A binder for this site on a bacterial phosphatidylethanolamine-binding protein faces a mixed chemical problem. The surface is mostly loops, where prolines, tryptophans, a valine and a methionine lie near arginines, a lysine and exposed backbone. Covering the greasy parts means accommodating the polar ones too. All structures and binding effects described here were computed, and none was measured in a laboratory.

The target sequence was: MTFTLTSPAFKNDERIPKQYTGEGTDASPPLEWTDPPQGTQSLALICDDPDAPVGTWDHWLIWNIPADRRSLPEGVPATETAADLGGARQGNNSWPTIGYRGPMPPRGHGVHHYHFRLYALDRMLELAPGAKKDDLLAAMKGHILAEARLTGLYSR

The starting design, a 63-residue helical minibinder, was: QLSKEEIKEILLDEIEIYGSYYKHLERKLKESKDPKEREKIKRRMKAVKKSYKEYKKLYEPLQ

The predicted pose of the binder on its target:
Amino acid sequence: MTFTLTSPAFKNDERIPKQYTGEGTDASPPLEWTDPPQGTQSLALICDDPDAPVGTWDHWLIWNIPADRRSLPEGVPATETAADLGGARQGNNSWPTIGYRGPMPPRGHGVHHYHFRLYALDRMLELAPGAKKDDLLAAMKGHILAEARLTGLYSR
Amino acid sequence: QLSKEEIKEILLDEIEIYGSYYKHLERKLKESKDPKEREKIKRRMKAVKKSYKEYKKLYEPLQ
Repeated sequence: MTFTLTSPAFKNDERIPKQYTGEGTDASPPLEWTDPPQGTQSLALICDDPDAPVGTWDHWLIWNIPADRRSLPEGVPATETAADLGGARQGNNSWPTIGYRGPMPPRGHGVHHYHFRLYALDRMLELAPGAKKDDLLAAMKGHILAEARLTGLYSR
Repeated sequence: QLSKEEIKEILLDEIEIYGSYYKHLERKLKESKDPKEREKIKRRMKAVKKSYKEYKKLYEPLQ
């Protein structure tokens, strides 16, 4: 069984529904995944947009998701610690704010790709909440057992 | 035909987007040590600031 990431709200390479963007309520989309590899102790997720005119723009950092979970609900609260997700921790996106903030590409800049990457890790991370993407990537280095990707599209 | 209020909302959204972009690049410039990276950031900052100012100019007379 391949480690895969999906959403009930949009398919890979499909438009992200407005409610999960800055044009709507800016709620995080619901996500689901298949069994991670044996030995997985936690999961981490990064959402970013490489198409922003300023370079890659980070939209969501969350880690220490319990290894026995197979989904994230829509509308994960924008808190440093997600108590309902087993104490999962969230970092600072590029604005900066804690947690998820959705697509809001400049008008007329064409279609942007929003990559949701899920990492199966062989440990829980000691990284404090509020960390940035580079901090999370450094903490994960050498501990990634598998990676899955889901890409959503958005334009204005 | 867009109303005055709809035009103001569109302009405010773009002003906020480009403002956030400029601040992001400012932070990256402060952290960067590589001369080639720093020059790239400065060019992007100039372009972003130009867009920001253009939207501000369109917005101001609508106040």

The binder's first helix supplied nearly all the contacts, with R44 reaching in from the second. Each mutant was built on the running best, initially this design, and compared with it.

The first mutant combined S20→N and K23→A. S20 had rested against target W57, while K23 had no steady partner. Predicted affinity decreased sharply, and no reliable binding pose emerged. Asparagine may have fitted badly, or the lysine may have mattered indirectly, but the pair could not separate these possibilities.

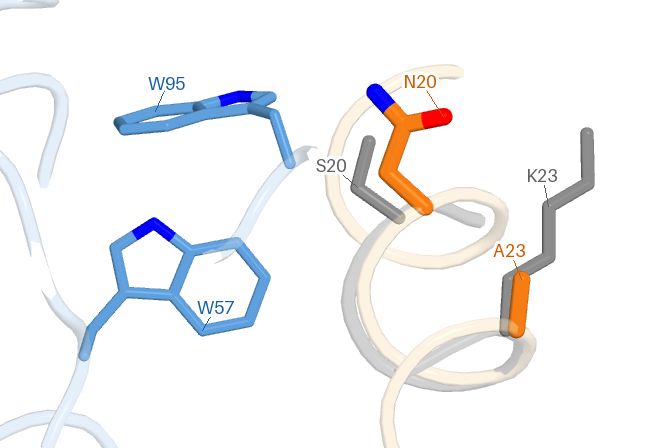
S20→N and K23→A overlaid on the earlier pose near target W57 and W95, with old side chains gray, new ones orange and target residues blue. In every panel, a dashed line is a polar contact in that particular model; the text goes by what most predictions agree on, which may be fewer bonds.

Next came E14→M and Y18→L. E14 had formed salt bridges with target R107 and R156, and Y18 a hydrogen bond with target H109. This was a far poorer predicted binder, with no dependable placement on the target. Neither replacement could reproduce those polar interactions, a likely cause of the drop.

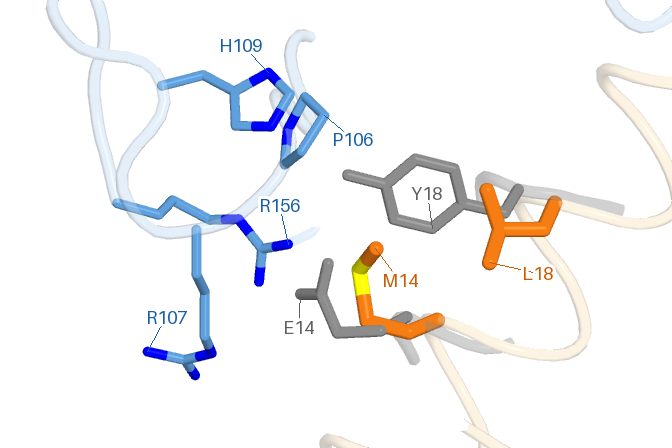
E14→M and Y18→L overlaid near target P106, R107, H109 and R156.

H24→Y and R44→Y introduced two tyrosines. H24 had lain against target W57, and R44 had touched target V54 and hydrogen-bonded to its backbone. The mutant scored above the start and became the running best. Y24 reached target V54 and S94 as well as W57, while Y44 kept the V54 contact without the hydrogen bond, and binder S20 eased away from W57. The broader ring at 24 plausibly covered more of this patch, though credit belonged to the pair.

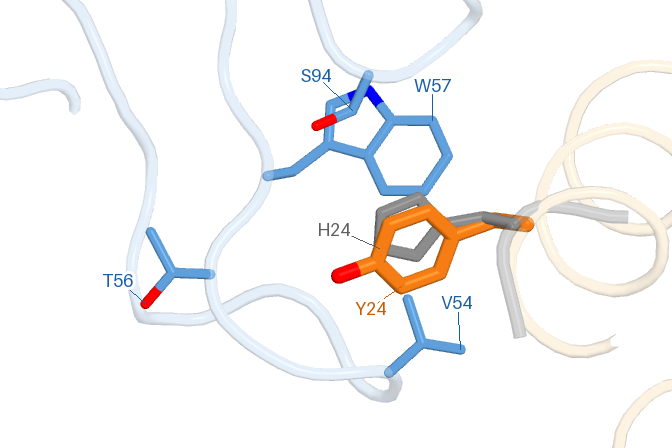
H24→Y beside target V54, T56, W57 and S94.

L25→F and Y44→F altered two residues that both leaned on target V54. Together they were expected to hurt greatly, and the complex could not be modelled with confidence. A rigid ring at 25 may have crowded the valine, or the hydroxyl at 44 may have been missed.

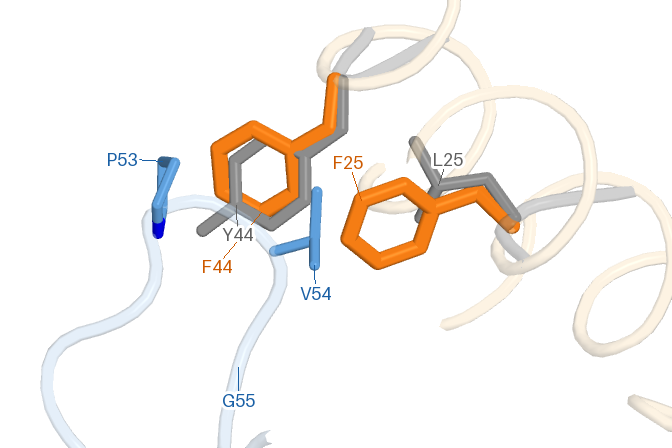
L25→F and Y44→F overlaid near target P53, V54 and G55.

In D13→N and E16→D, the original residues had touched target M104 and paired with target R101, respectively. The mutant scored far below the running best. Both interactions survived and binder S20 regained target W57, but binder I17 lost target M104 and P106. Removing one charge and shortening the reach of another may have unseated this stretch of helix.

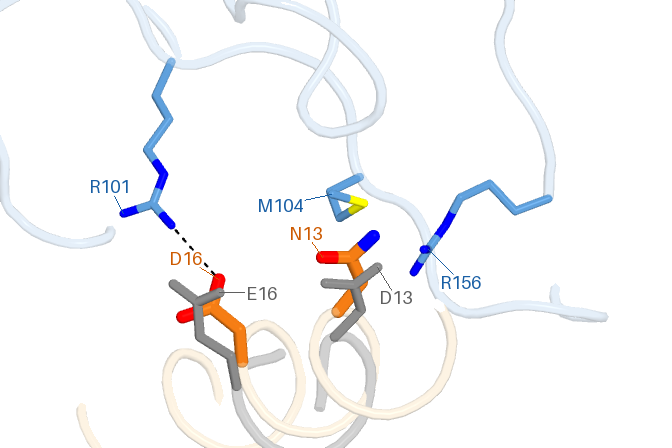
D13→N and E16→D with target R101, M104 and R156.

I17→M and Y24→F followed. I17 had sat against target M104 and P106, and Y24 against target V54, W57 and S94. Predicted affinity fell steeply, leaving no trustworthy pose. Although both swaps looked conservative, the interface may have depended on isoleucine's branched shape, tyrosine's hydroxyl, or both.

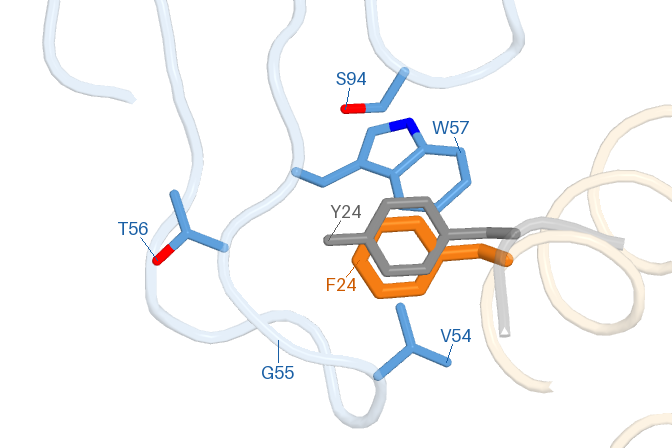
Y24→F beside target V54, W57 and S94.

Another mutant paired S20→F with Y24→K. S20 had only grazed target W57 and W95, whereas Y24 had covered target V54, W57 and S94. It was a much poorer predicted binder and had no convincing pose. Lysine offered no flat face for the tryptophan, and phenylalanine may have been too bulky at 20.

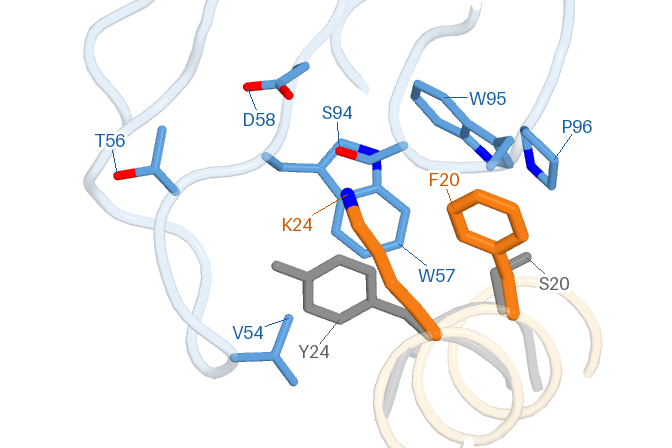
S20→F and Y24→K overlaid near target V54, W57, S94 and W95.

Y21→H and L25→A made two side chains smaller. Y21 had spanned target P53, V54, W57 and P106, and L25 had met V54. The mutant scored below the running best. H21 retained only W57 and P106, and A25 scarcely reached V54. The binder shifted, gaining a few contacts, including a hydrogen bond from its Y24 to the backbone of target T56, but its I10, D13 and E14 lost their packing on target R107 and M104. Less bulk in the middle of the helix apparently disturbed its far end.

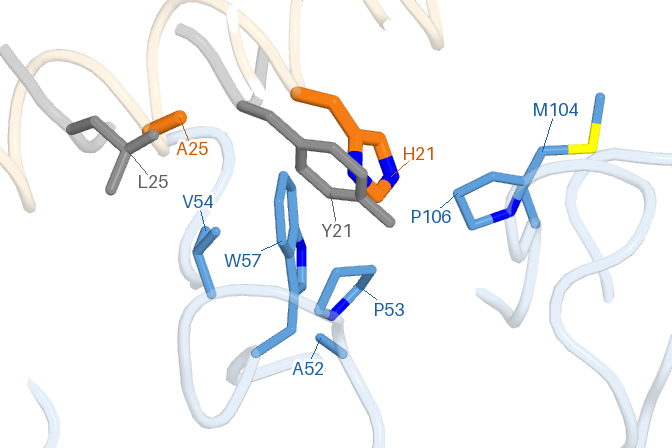
Y21→H and L25→A among target P53, V54, W57 and P106.

D13→R and E16→K reversed two charges, one beside target M104 and the other paired with target R101. Predicted affinity decreased heavily, and the binder found no well-defined position. Repulsion from the target's nearby arginines was the likely reason.

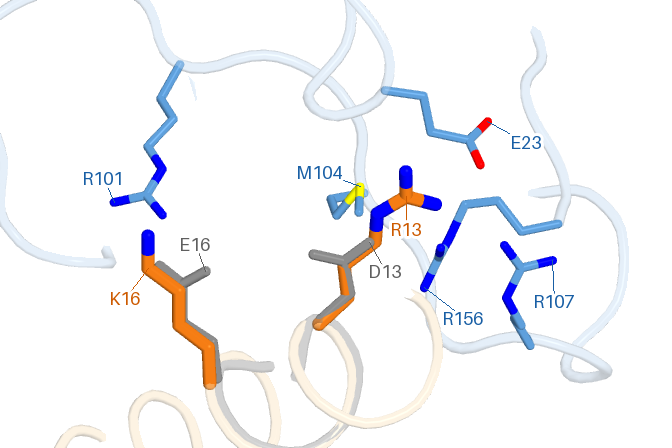
D13→R and E16→K overlaid near target R101, M104, R107 and R156.

E14→T and E31→D shortened the partner of target R107 and R156 and the partner of target K132. These mutations were expected to hurt substantially. T14 made no steady contact, D31 hardly reached K132, and binder E16 lost its bridge to target R101. Both charge and reach seemed to matter for these salt bridges.

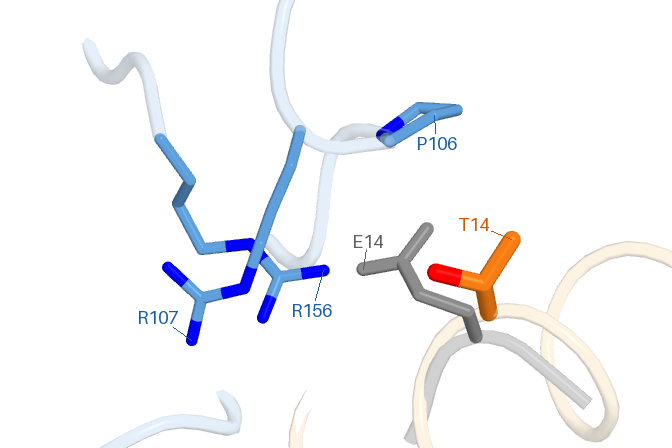
E14→T near target P106, R107 and R156.

D13→E and L25→M changed residues lying against target M104 and V54, respectively. The result was a better predicted binder, and both mutations entered the running best. E13 kept M104 and added salt bridges to target R107 and R156, despite approaching the like charge of target E23. M25 stayed on V54. Elsewhere, binder S20 touched target W57 and binder Y44 reached target P53, while binder Y18 gave up its hydrogen bond to target H109. Glutamate's extra methylene probably brought its charge within range of the arginines, although methionine may also have contributed.

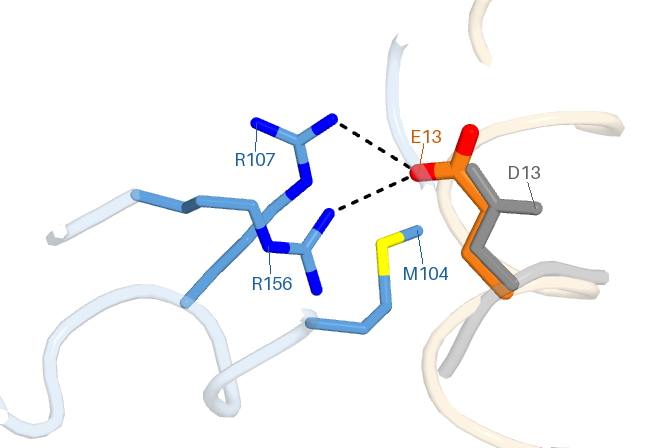
D13→E with target M104, R107 and R156.

E13→R and Y18→H replaced that glutamate and a tyrosine now resting on target P106. The mutant scored well below the running best. In a shifted pose, R13 hydrogen-bonded to the backbone of target G22 and G24 but lay near the positive charge of target R101. H18 had no stable partner, and binder I10 and E14 left target R107. The new contacts apparently could not repay those losses.

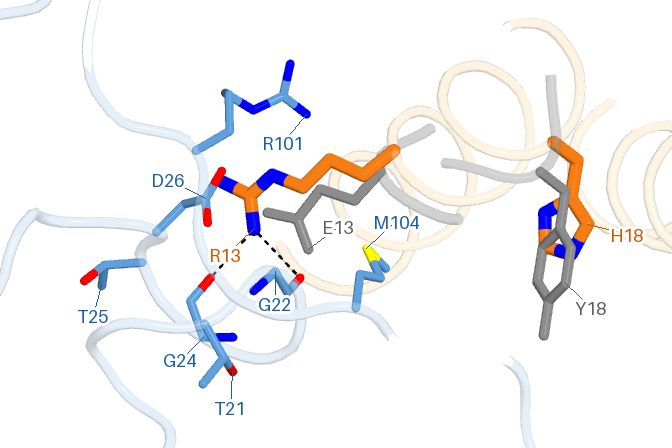
E13→R and Y18→H near target G22, G24, D26 and R101, with the old binder laid onto the new pose.

Y18→H was also tried with Y44→F, changing the residues on target P106 and on target P53 and V54. Predicted affinity again decreased greatly. F44 preserved its contacts, but H18 made none consistently, and binder E14 lost its hold on target R107. This pointed toward position 18, where tyrosine may have helped seat the neighboring loop, without clearing F44.

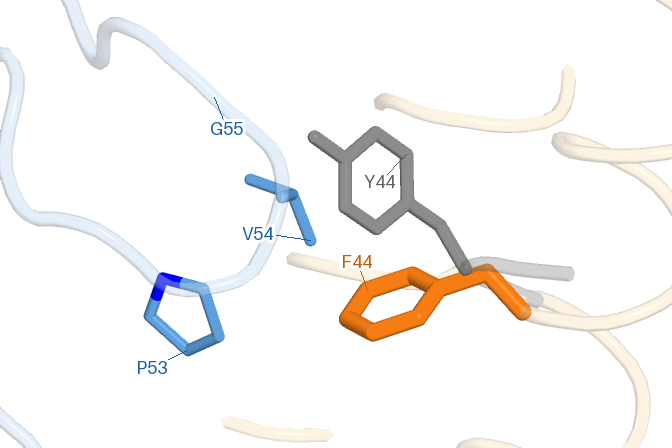
Y44→F beside target P53, V54 and G55.

E13→R and E14→Q removed both acids that bridged target R107 and R156. This mutant was a far poorer predicted binder, without a credible pose. Two arginines that had faced two negative charges would now have faced a positive one, presumably turning attraction into repulsion.

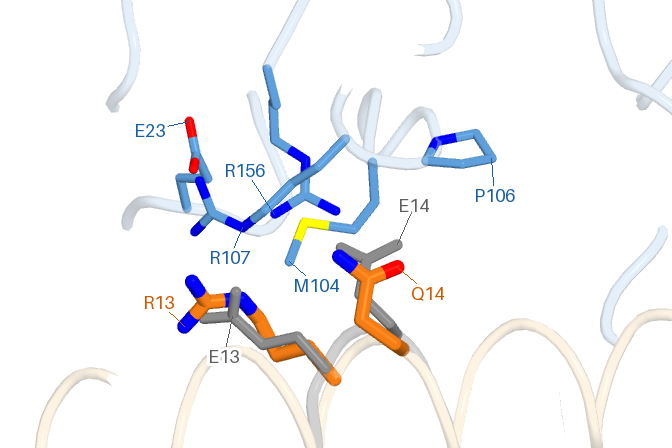
E13→R and E14→Q overlaid near target M104, R107 and R156.

S20→N was then combined with Y44→R. S20 had contacted target W57, and Y44 target P53 and V54. Predicted affinity increased, making this the running best. N20 only brushed target W57 and W95, while R44, the original residue, touched V54 and restored the hydrogen bond to its backbone. That bond may have driven the gain. Asparagine was evidently tolerated here, which cast suspicion on K23→A in the first mutant, although the surrounding sequence had changed.

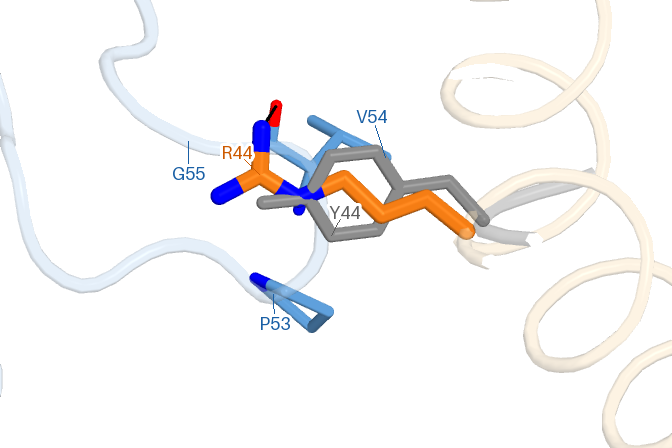
Y44→R beside target P53, V54 and G55.

Y18→I and N20→M altered the contact with target P106 and the light touch on target W57 and W95. The pair was expected to hurt severely. M20 settled against both tryptophans, but I18 had no lasting contact, binder E16 lost target R101, and binder I17 lost target P106. Extra packing at 20 seemingly could not replace the tyrosine, and may itself have displaced the helix.

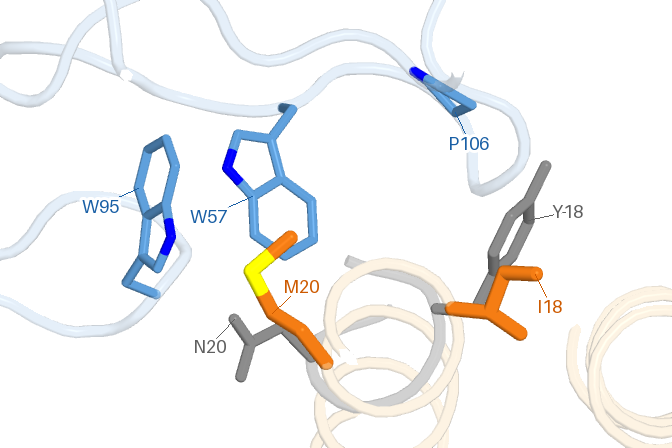
Y18→I and N20→M with target W57, W95 and P106.

I17→P and N20→S changed a residue seated on target M104 and P106 and one skimming target W57 and W95. The mutant scored far below the running best, and its placement was unresolved. Serine had served at 20 before, so proline was the likelier cause: it lacks the backbone amide hydrogen that a helix needs.

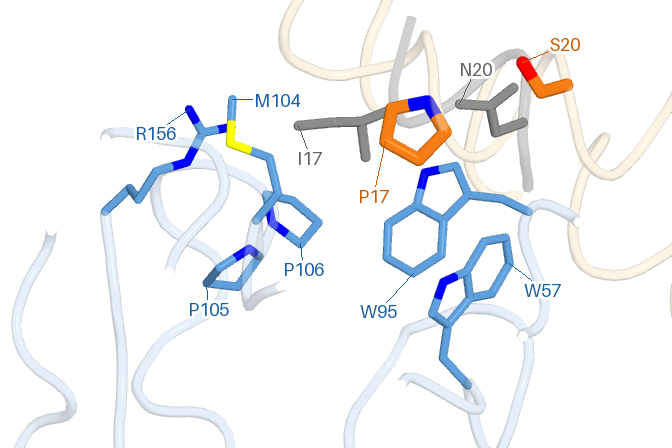
I17→P and N20→S overlaid near target W57, W95, M104 and P106.

The best design overall carried D13→E, S20→N, H24→Y and L25→M, with arginine back at 44. It was a far better predicted binder than the start, and its interface was modelled with confidence.

Its sequence was: QLSKEEIKEILLEEIEIYGNYYKYMERKLKESKDPKEREKIKRRMKAVKKSYKEYKKLYEPLQ

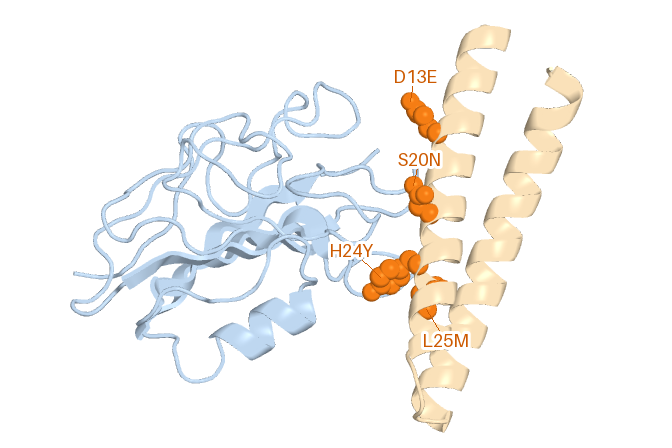
The final complex, with the target pale blue, the binder pale orange and side chains that differ from the start as orange spheres.

For this target, the predictions favored a hydrophobic center flanked by long acidic side chains. Glutamates at binder positions 13 and 14 served target R107 and R156, while those at 16 and 31 met target R101 and K132. In the center, binder I17 and Y18 covered target P106, with I17 also on M104, and binder Y21 and Y24 shared target V54 and W57. A flexible aliphatic residue suited 25, and a small polar one suited 20. Binder R27 and R44 supplied hydrogen bonds to the target backbone, at S94 and W95 and at V54, respectively.

The predictions disfavored neutralizing, reversing or shortening the acids, replacing the tyrosines at 18, 21 and 24, adding bulk at 20, and putting proline in the contact helix. Because mutations always came in pairs, each preference for a single position remained an inference.